The target is a PIN domain-containing protein from the Parcubacteria group.

Target sequence: MRALVDADFLVALAKEDDSNHQKALVKVAELKDATIFITPFTVSEAVTVLSYKVSQNAARALLTSLRQKNFIELPMDKATIEQADKIFLTRKERGVSWIDRFNAALVKSYRLDCILSFDKFYKKVGIPDLF

Starting binder sequence: MDDVRFSARAQFILLILFVRAFSDDDDYKDNIKKRLKEVKKNGIDNSEVKKKLENKGFREHFKDLVDDDEEFLEEFFEEIEEVLDDD

Predicted starting complex, target first:
């Protein structure tokens, strides 16, 4: 199974009082032979959130863990960025970020199986979130 | 990867453990024990975590986080291994 991880999932795992913490733990327990993909945008977003909401030391630990090379870091592909830009500029829906659209484009272009995220957007665009 | 296979599940478990252990929380050992009990209750297999902890390359990656306090890092890993061995 090839899964893209989103920042909200990482924050939920890392921050004990996150409303989705237990759901994230259950999902991790259900993972089997999975390959986890991550983007530089997701790394920076998750680390920034943890630095703000928990502590600088927690954020340093998260960054160190994410750089263990067991997660495959996808490159910032210009074509996928342009696709996300185009979708973002043509869509009027509030609450769907540029990053959400970028992640959706990556799942499709790299033929990933699912995304680890709590955002309902992904199911709506036909990307399994396994929740 | 290094010489040991690491599952995504083990990576996420260790991510949780290290974020809690290196937070500004004064009682990190108790937090680790609580976290490992939660992981076990949710059906996560501790043997995968133990395999990751036995990998020396993995341990070396955290030296900068603790400002090269190798004694603290070794005590931290020994504490986790004891909890995992105790069932």
């Amino acid at each position: 199974m090839r899964a893209l991880v989103d920042a909200d999932f990482l924050v939920a795992l890392a921050k004990e009082d996150d409303s989705n913490h237990q759901k994230a733990l259950v999902k991790v327990a259900e993972l089997k032979d999975a390959t986890i993909f991550i983007t530089p945008f997701t790394v920076s977003e998750a680390v920034t959130v943890l630095s703000y909401k928990v502590s600088q030391n927690a954020a340093r630990a998260l960054l160190t863990s994410l750089r263990q090379k067991n997660f495959i870091e996808l490159p910032m592909d210009k074509a996928t960025i342009e696709q996300a830009d185009k979708i973002f500029l043509t869509r009027k829906e509030r609450g769907v970020s540029w990053i959400d659209r970028f992640n959706a484009a990556l799942v499709k272009s790299y033929r990933l199986d699912c995304i680890l995220s709590f955002d309902k957007f992904y199911k709506k665009v036909g990307i399994p979130d396994l929740f | 990867m290094d010489d040991v296979r690491f599952s995504a599940r083990a990576q996420f478990i260790l991510l949780i453990l290290f974020v809690r252990a290196f937070s500004d929380d004064d009682d990190y050992k108790d937090n680790i024990k609580k976290r490992l009990k939660e992981v076990k209750k949710n059906g996560i297999d501790n043997s995968e975590v133990k395999k990751k902890l036995e990998n020396k390359g993995f341990r070396e990656h955290f030296k900068d986080l603790v400002d090269d306090d190798e004694e603290f890092l070794e005590e931290f890993f020994e504490e986790i291994e004891e909890v995992l061995d105790d069932d």

All structures and binding effects described here were computed, not measured.

## Candidate 1

The variant changing binder valine 19 to isoleucine and phenylalanine 22 to threonine was, when modelled, seemingly a weaker binder. In the starting design, which remained the reference, these first-helix residues both touched target Ala61, and Val19 also nestled against Ala14, Leu50, Ala58 and Leu62. The variant could not be placed reliably, so its contacts offered no explanation.

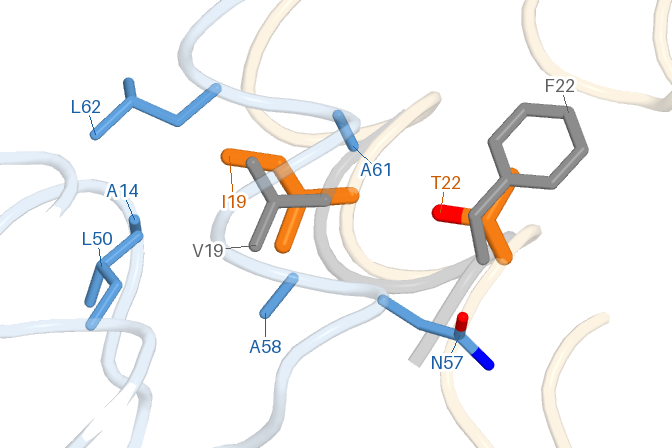
Valine 19 to isoleucine and phenylalanine 22 to threonine near target Ala14, Leu50, Ala58, Ala61 and Leu62, with old side chains gray, new ones orange and target residues blue. These views use one predicted model apiece and draw its polar contacts as dashes; some don't hold up in repeat predictions, and the text doesn't count them.

## Candidate 2

With phenylalanine 22 to methionine and isoleucine 44 to valine, the binder was predicted to bind more tightly, and became the reference. Flexible Met22 kept target Ala61 and also reached Asn57. The shorter Val44, in a loop, kept target Ala29 but let go of Val28. Either mutation could have been responsible.

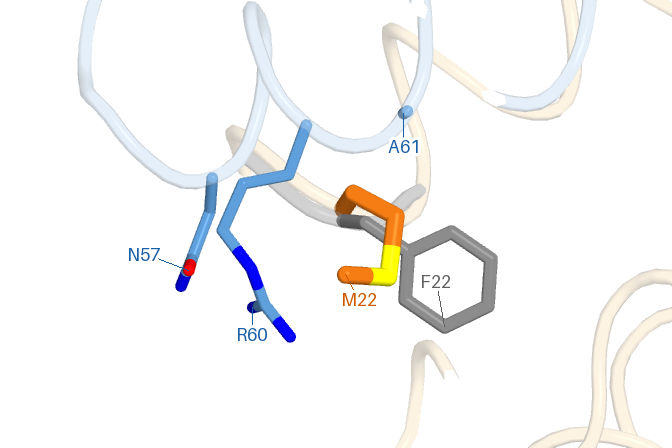
Phenylalanine 22 to methionine beside target Asn57, Arg60 and Ala61.

## Candidate 3

Changing valine 4 to threonine and leucine 15 to methionine was a predicted gain for binding, and both were kept. Binder position 4 went from grazing target Asn70 to making no lasting contact. Met15, on the first helix, retained target Leu62 and Ser65 and added Leu13, suggesting that its longer, unbranched chain suited this largely hydrophobic patch.

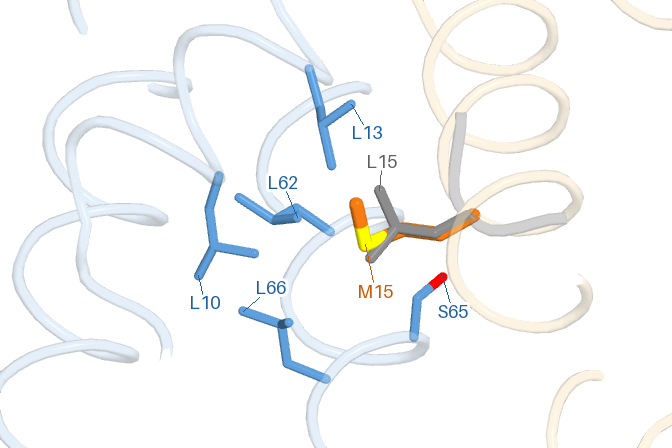
Leucine 15 to methionine among target Leu13, Leu62 and Ser65.

## Candidate 4

Bearing methionine 1 to serine and valine 19 to threonine, the binder was expected to bind less strongly, and the reference stood. Neither residue at binder position 1 engaged the target steadily. Val19 had touched target Ala58, Ala61 and Leu62, whereas Thr19 kept only Ala58. Threonine replaces a valine methyl with a hydroxyl, probably a poor trade in nonpolar surroundings.

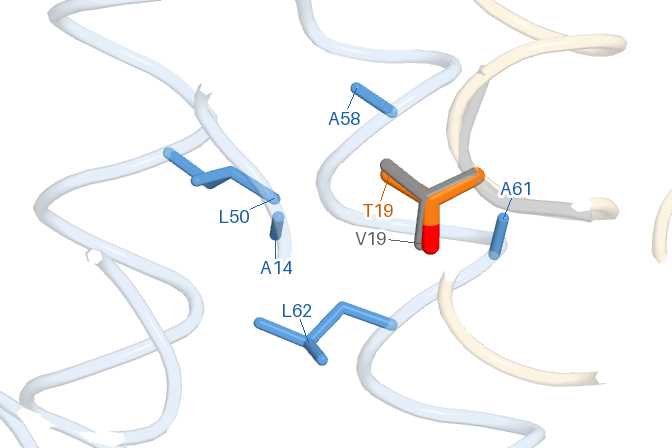
Valine 19 to threonine near target Ala58, Ala61 and Leu62.

## Candidate 5

Methionine 22 to phenylalanine, arginine 35 to asparagine and histidine 61 to threonine yielded a looser predicted grip than the reference, and were dropped. Phe22 still touched target Asn57 and Ala61. On the second helix, short, neutral Asn35 lost arginine's salt bridge to target Glu16 and its contacts with His21 and Leu25. On the fourth, Thr61 hydrogen-bonded to target Gln68 but gave up Thr64 and Arg67. Either loss may have mattered.

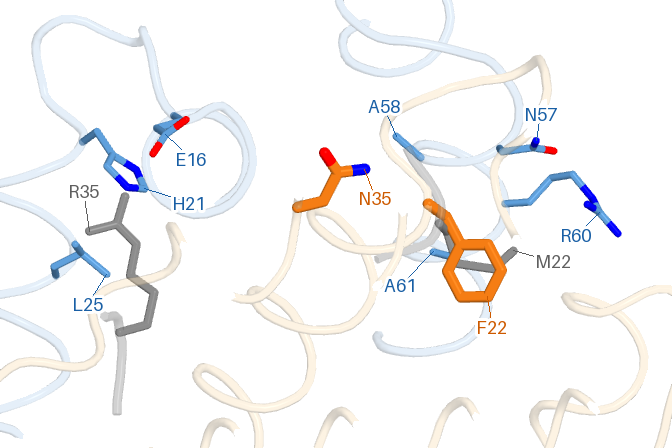
Methionine 22 to phenylalanine and arginine 35 to asparagine, with target Glu16, His21, Leu25, Asn57 and Ala61.

## Candidate 6

The variant with arginine 9 to tyrosine, arginine 20 to leucine and leucine 65 to valine appeared weaker in the model and was set aside. Tyr9, on the first helix, lay against target Val28, Leu31 and Lys32 but lacked arginine's hydrogen bond to the Ala29 backbone. Uncharged Leu20 forfeited a salt bridge to target Glu16, while Val65 preserved leucine's contacts. The lost polar links were plausible causes.

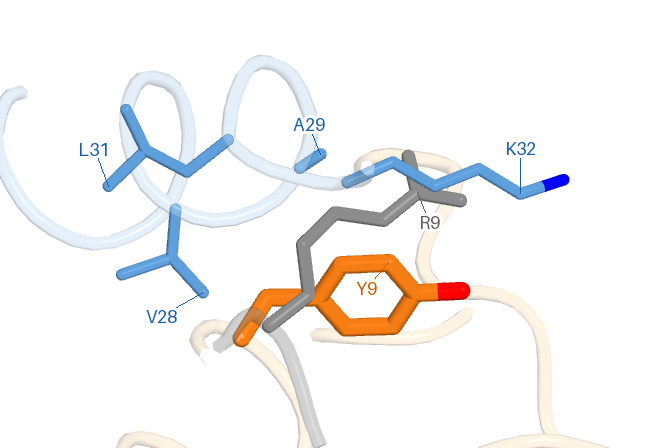
Arginine 9 to tyrosine beside target Val28, Ala29, Leu31 and Lys32.

## Candidate 7

With methionine 15 to isoleucine, methionine 22 to isoleucine and phenylalanine 58 to serine, predicted binding was far looser, and none was kept. The methionines had met target Leu13, Leu62, Ser65, Asn57 and Ala61, and fourth-helix Phe58 had rested on target Gln68. Isoleucine branches near the backbone and may have fitted poorly, but no dependable binding arrangement emerged to show this.

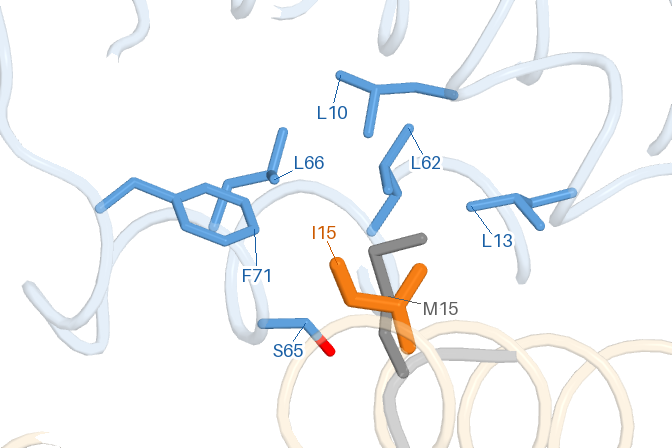
Methionine 15 to isoleucine among target Leu13, Leu62 and Ser65.

## Candidate 8

Together, phenylalanine 12 to methionine, phenylalanine 18 to tyrosine and phenylalanine 62 to methionine were a computed gain, giving a new reference. Met12, on the first helix, occupied the same hydrophobic pocket as before: target Phe9, Leu13, Val28, Leu31, Ile36 and Phe71. Tyr18 added target Thr64 to Ala61, and fourth-helix Met62 added target Gln68 to Thr64. Binder Asp69 also gained a salt bridge to target Arg60. Broader coverage may have helped, though no mutation was tested alone.

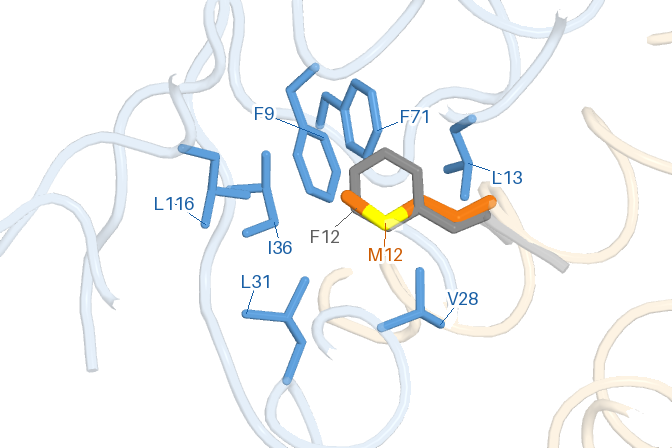
Phenylalanine 12 to methionine amid target Phe9, Leu13, Val28, Leu31, Ile36 and Phe71.

## Candidate 9

Carrying asparagine 31 to valine and histidine 61 to glutamine, the binder was predicted to bind less strongly, leaving the reference unchanged. Nonpolar Val31, on the second helix, could not reproduce asparagine's hydrogen bond to target Glu16, a possible cost. Gln61 kept histidine's contacts with target Arg67 and Gln68 and added Lys69, so it showed no obvious defect.

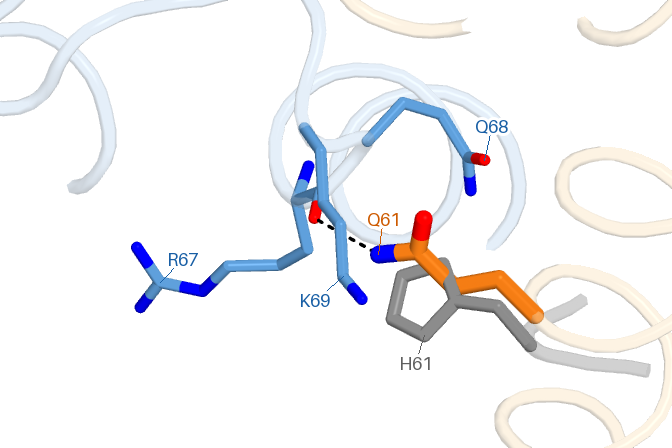
Histidine 61 to glutamine beside target Arg67, Gln68 and Lys69.

## Candidate 10

Arginine 9 to glutamine, alone, yielded a binder predicted to grip more firmly, and it became the reference. Arg9 had hydrogen-bonded to the backbone of target Ala29; Gln9 bonded to those of both Val28 and Ala29, though with less packing. Its neutral amide may also have sat more comfortably beside positively charged target Lys32. Elsewhere, binder Asp3 gained a hydrogen bond to target Asn70, and binder Gln11 and Lys52 to target Gln68, while binder Asn31 and Arg35 lost their bonds to target Glu16.

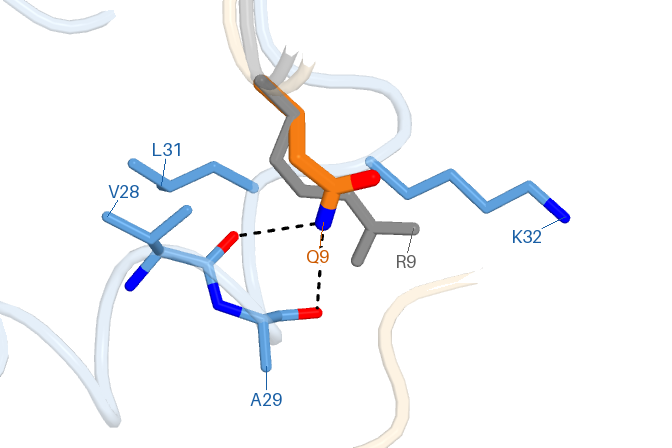
Arginine 9 to glutamine beside target Val28, Ala29, Leu31 and Lys32.

## Candidate 11

The variant with alanine 8 to leucine and isoleucine 13 to threonine was, as modelled, a far weaker binder and was discarded. Ala8 had fitted against target Ile36 and Phe71; Leu8 exchanged Phe71 for Leu31. Thr13 lost only a faint touch on target Val28. Binder Gln9 also lost its bond to that residue, so the bulkier leucine may have nudged the first helix out of place.

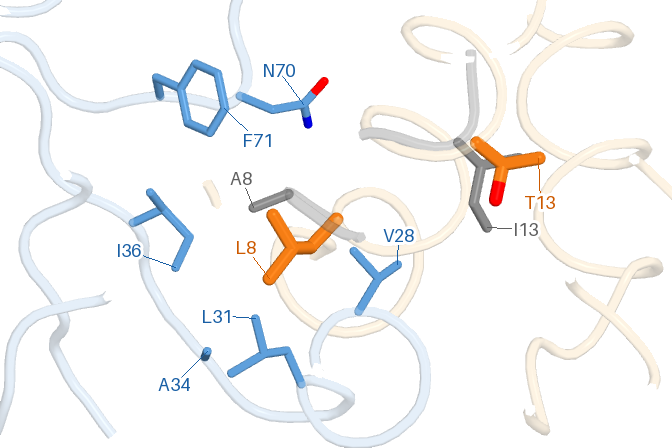
Alanine 8 to leucine and isoleucine 13 to threonine near target Val28, Leu31, Ile36 and Phe71.

## Candidate 12

With valine 19 to threonine and phenylalanine 58 to tyrosine, the binder was expected to bind more loosely, so the reference stayed. Thr19 held target Ala14 and Ala61 but lost Ala58 and Leu62, again suggesting that this site disfavored a hydroxyl. Tyr58 rested on target Gln68 as phenylalanine had.

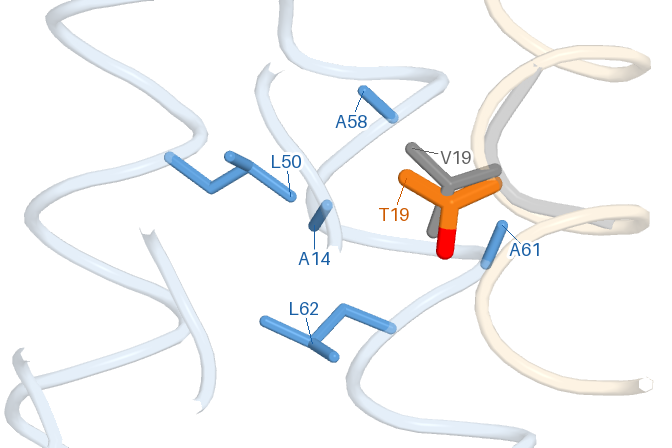
Valine 19 to threonine among target Ala14, Ala58, Ala61 and Leu62.

## Candidate 13

Changing phenylalanine 6 to valine and glutamine 9 to methionine was a predicted loss, and neither was retained. Val6, in the opening loop, lost the hydrogen bond from its backbone to target Asn70. Met9 touched target Val28, Leu31 and Lys32, but had no amide to bond with the target backbone. As with tyrosine here, nonpolar contact apparently did not compensate.

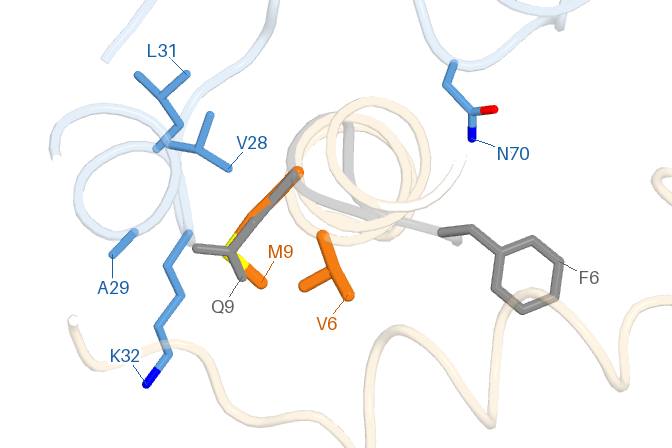
Glutamine 9 to methionine and phenylalanine 6 to valine, with target Val28, Ala29, Lys32 and Asn70.

## Candidate 14

Bearing phenylalanine 6 to valine and phenylalanine 58 to tyrosine, the binder was computed to bind less strongly than the reference, which stood. Tyr58 kept target Gln68, but the backbone bonds from binder positions 3 and 6 to target Asn70 both disappeared. Phe6 may have helped hold its loop in position.

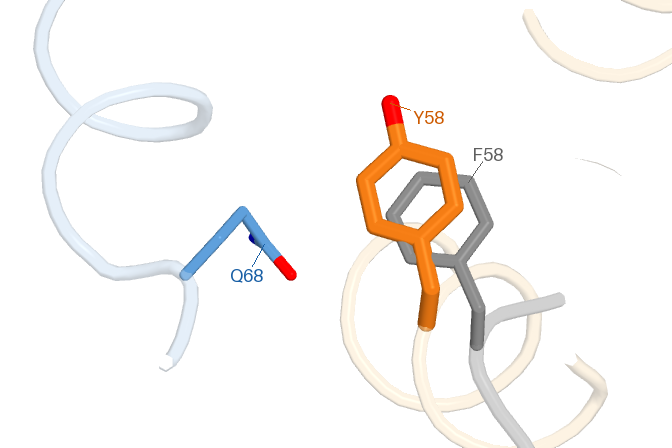
Phenylalanine 58 to tyrosine beside target Gln68.

## Candidate 15

Methionine 12 to phenylalanine and methionine 62 to tyrosine produced a far looser predicted grip and were rejected. Phe12 kept its pocket contacts and added target Leu116, while Tyr62 added a hydrogen bond to target Ser65. These gains did not explain the result, although contacts lost at binder Ala8, Gln9 and Gln11 hinted that the rigid rings altered the fit.

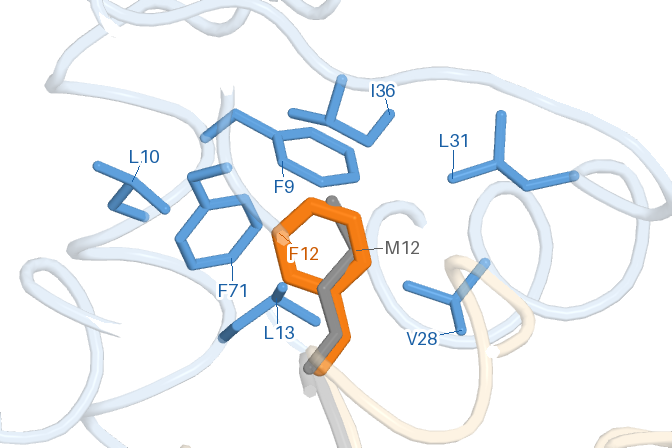
Methionine 12 to phenylalanine amid target Phe9, Leu13, Val28, Leu31, Ile36 and Phe71.

## Candidate 16

The modelled variant with glutamine 11 to leucine and methionine 62 to tyrosine seemed far weaker and was not kept. Gln11, on the first helix, had hydrogen-bonded to the backbones of target Ser65, Asn70 and Phe71, and through its own backbone to Gln68. Leu11 merely lay against target Asn70 and Phe71. That loss was probably costly, but Tyr62, again bonded to target Ser65, was equally suspect.

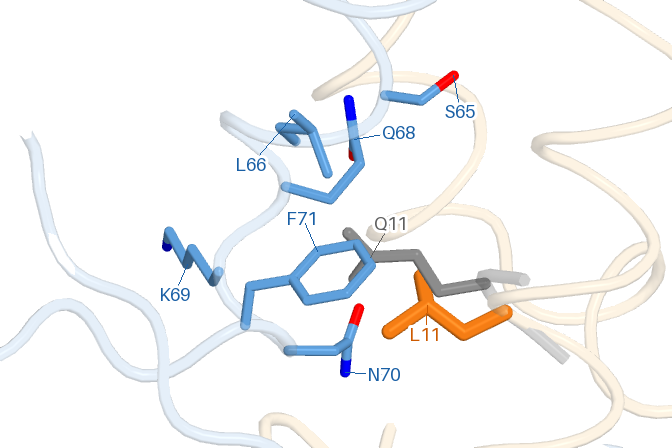
Glutamine 11 to leucine beside target Ser65, Gln68, Asn70 and Phe71.

## Candidate 17

With glutamine 9 to histidine and methionine 22 to tyrosine, predicted binding was far looser, and the reference remained. His9 touched target Val28 and Lys32 but made neither of glutamine's hydrogen bonds, perhaps because its ring could not adopt the required geometry. Tyr22, like methionine, touched only target Ala61.

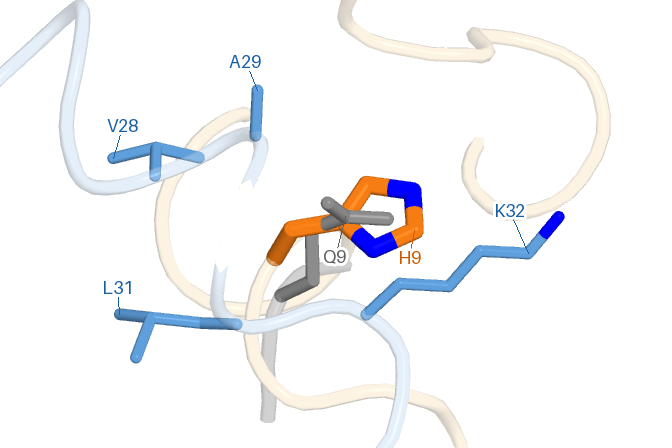
Glutamine 9 to histidine beside target Val28, Ala29 and Lys32.

## Candidate 18

Leucine 14 to methionine with phenylalanine 58 to alanine was a large predicted loss, and both were dropped. Leu14, on the first helix, and Phe58, on the fourth, had each rested on target Gln68. Met14 made no lasting contact and tiny Ala58 only brushed it, suggesting that covering this glutamine mattered.

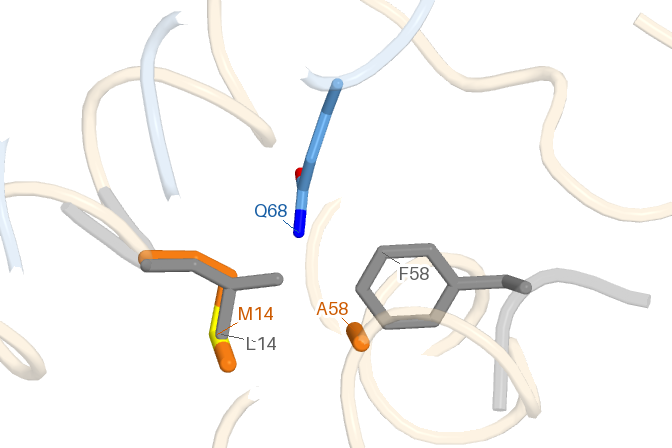
Leucine 14 to methionine and phenylalanine 58 to alanine around target Gln68.

## The final design

Candidate 10 was the best overall, with a confidently modelled interface and far better predicted binding than the start. It carried Thr4, Gln9, Met12, Met15, Tyr18, Met22, Val44 and Met62.

Final binder sequence: MDDTRFSAQAQMILMILYVRAMSDDDDYKDNIKKRLKEVKKNGVDNSEVKKKLENKGFREHMKDLVDDDEEFLEEFFEEIEEVLDDD

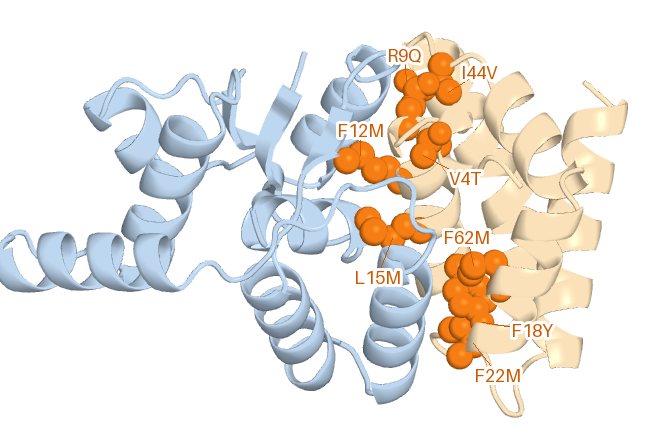
The final complex, with the target pale blue, the binder pale orange and side chains differing from the start as orange spheres.

## What the predictions favored

The binder's first helix carried most of the interface. The predictions favored flexible methionines at binder positions 12 and 15, against the hydrophobic surface around target Leu13, and at 22, against target Ala61. They preferred small nonpolar residues nearby, namely binder Ala8 and Val19. Binder Gln9 and Gln11 supplied amides that bonded to the target backbone, and binder Phe6 bonded through its own backbone to target Asn70. Binder Leu14, Phe58 and Met62 covered target Gln68, while binder Arg20 paired with target Glu16.

The predictions argued against added bulk at binder position 8, threonine or isoleucine at 19, valine at 6, tyrosine at 62, small residues at 58, and side chains at 9 or 11 that gave up the backbone hydrogen bonds. Only arginine 9 to glutamine was tested alone, so the other preferences remain inferences from combined mutations.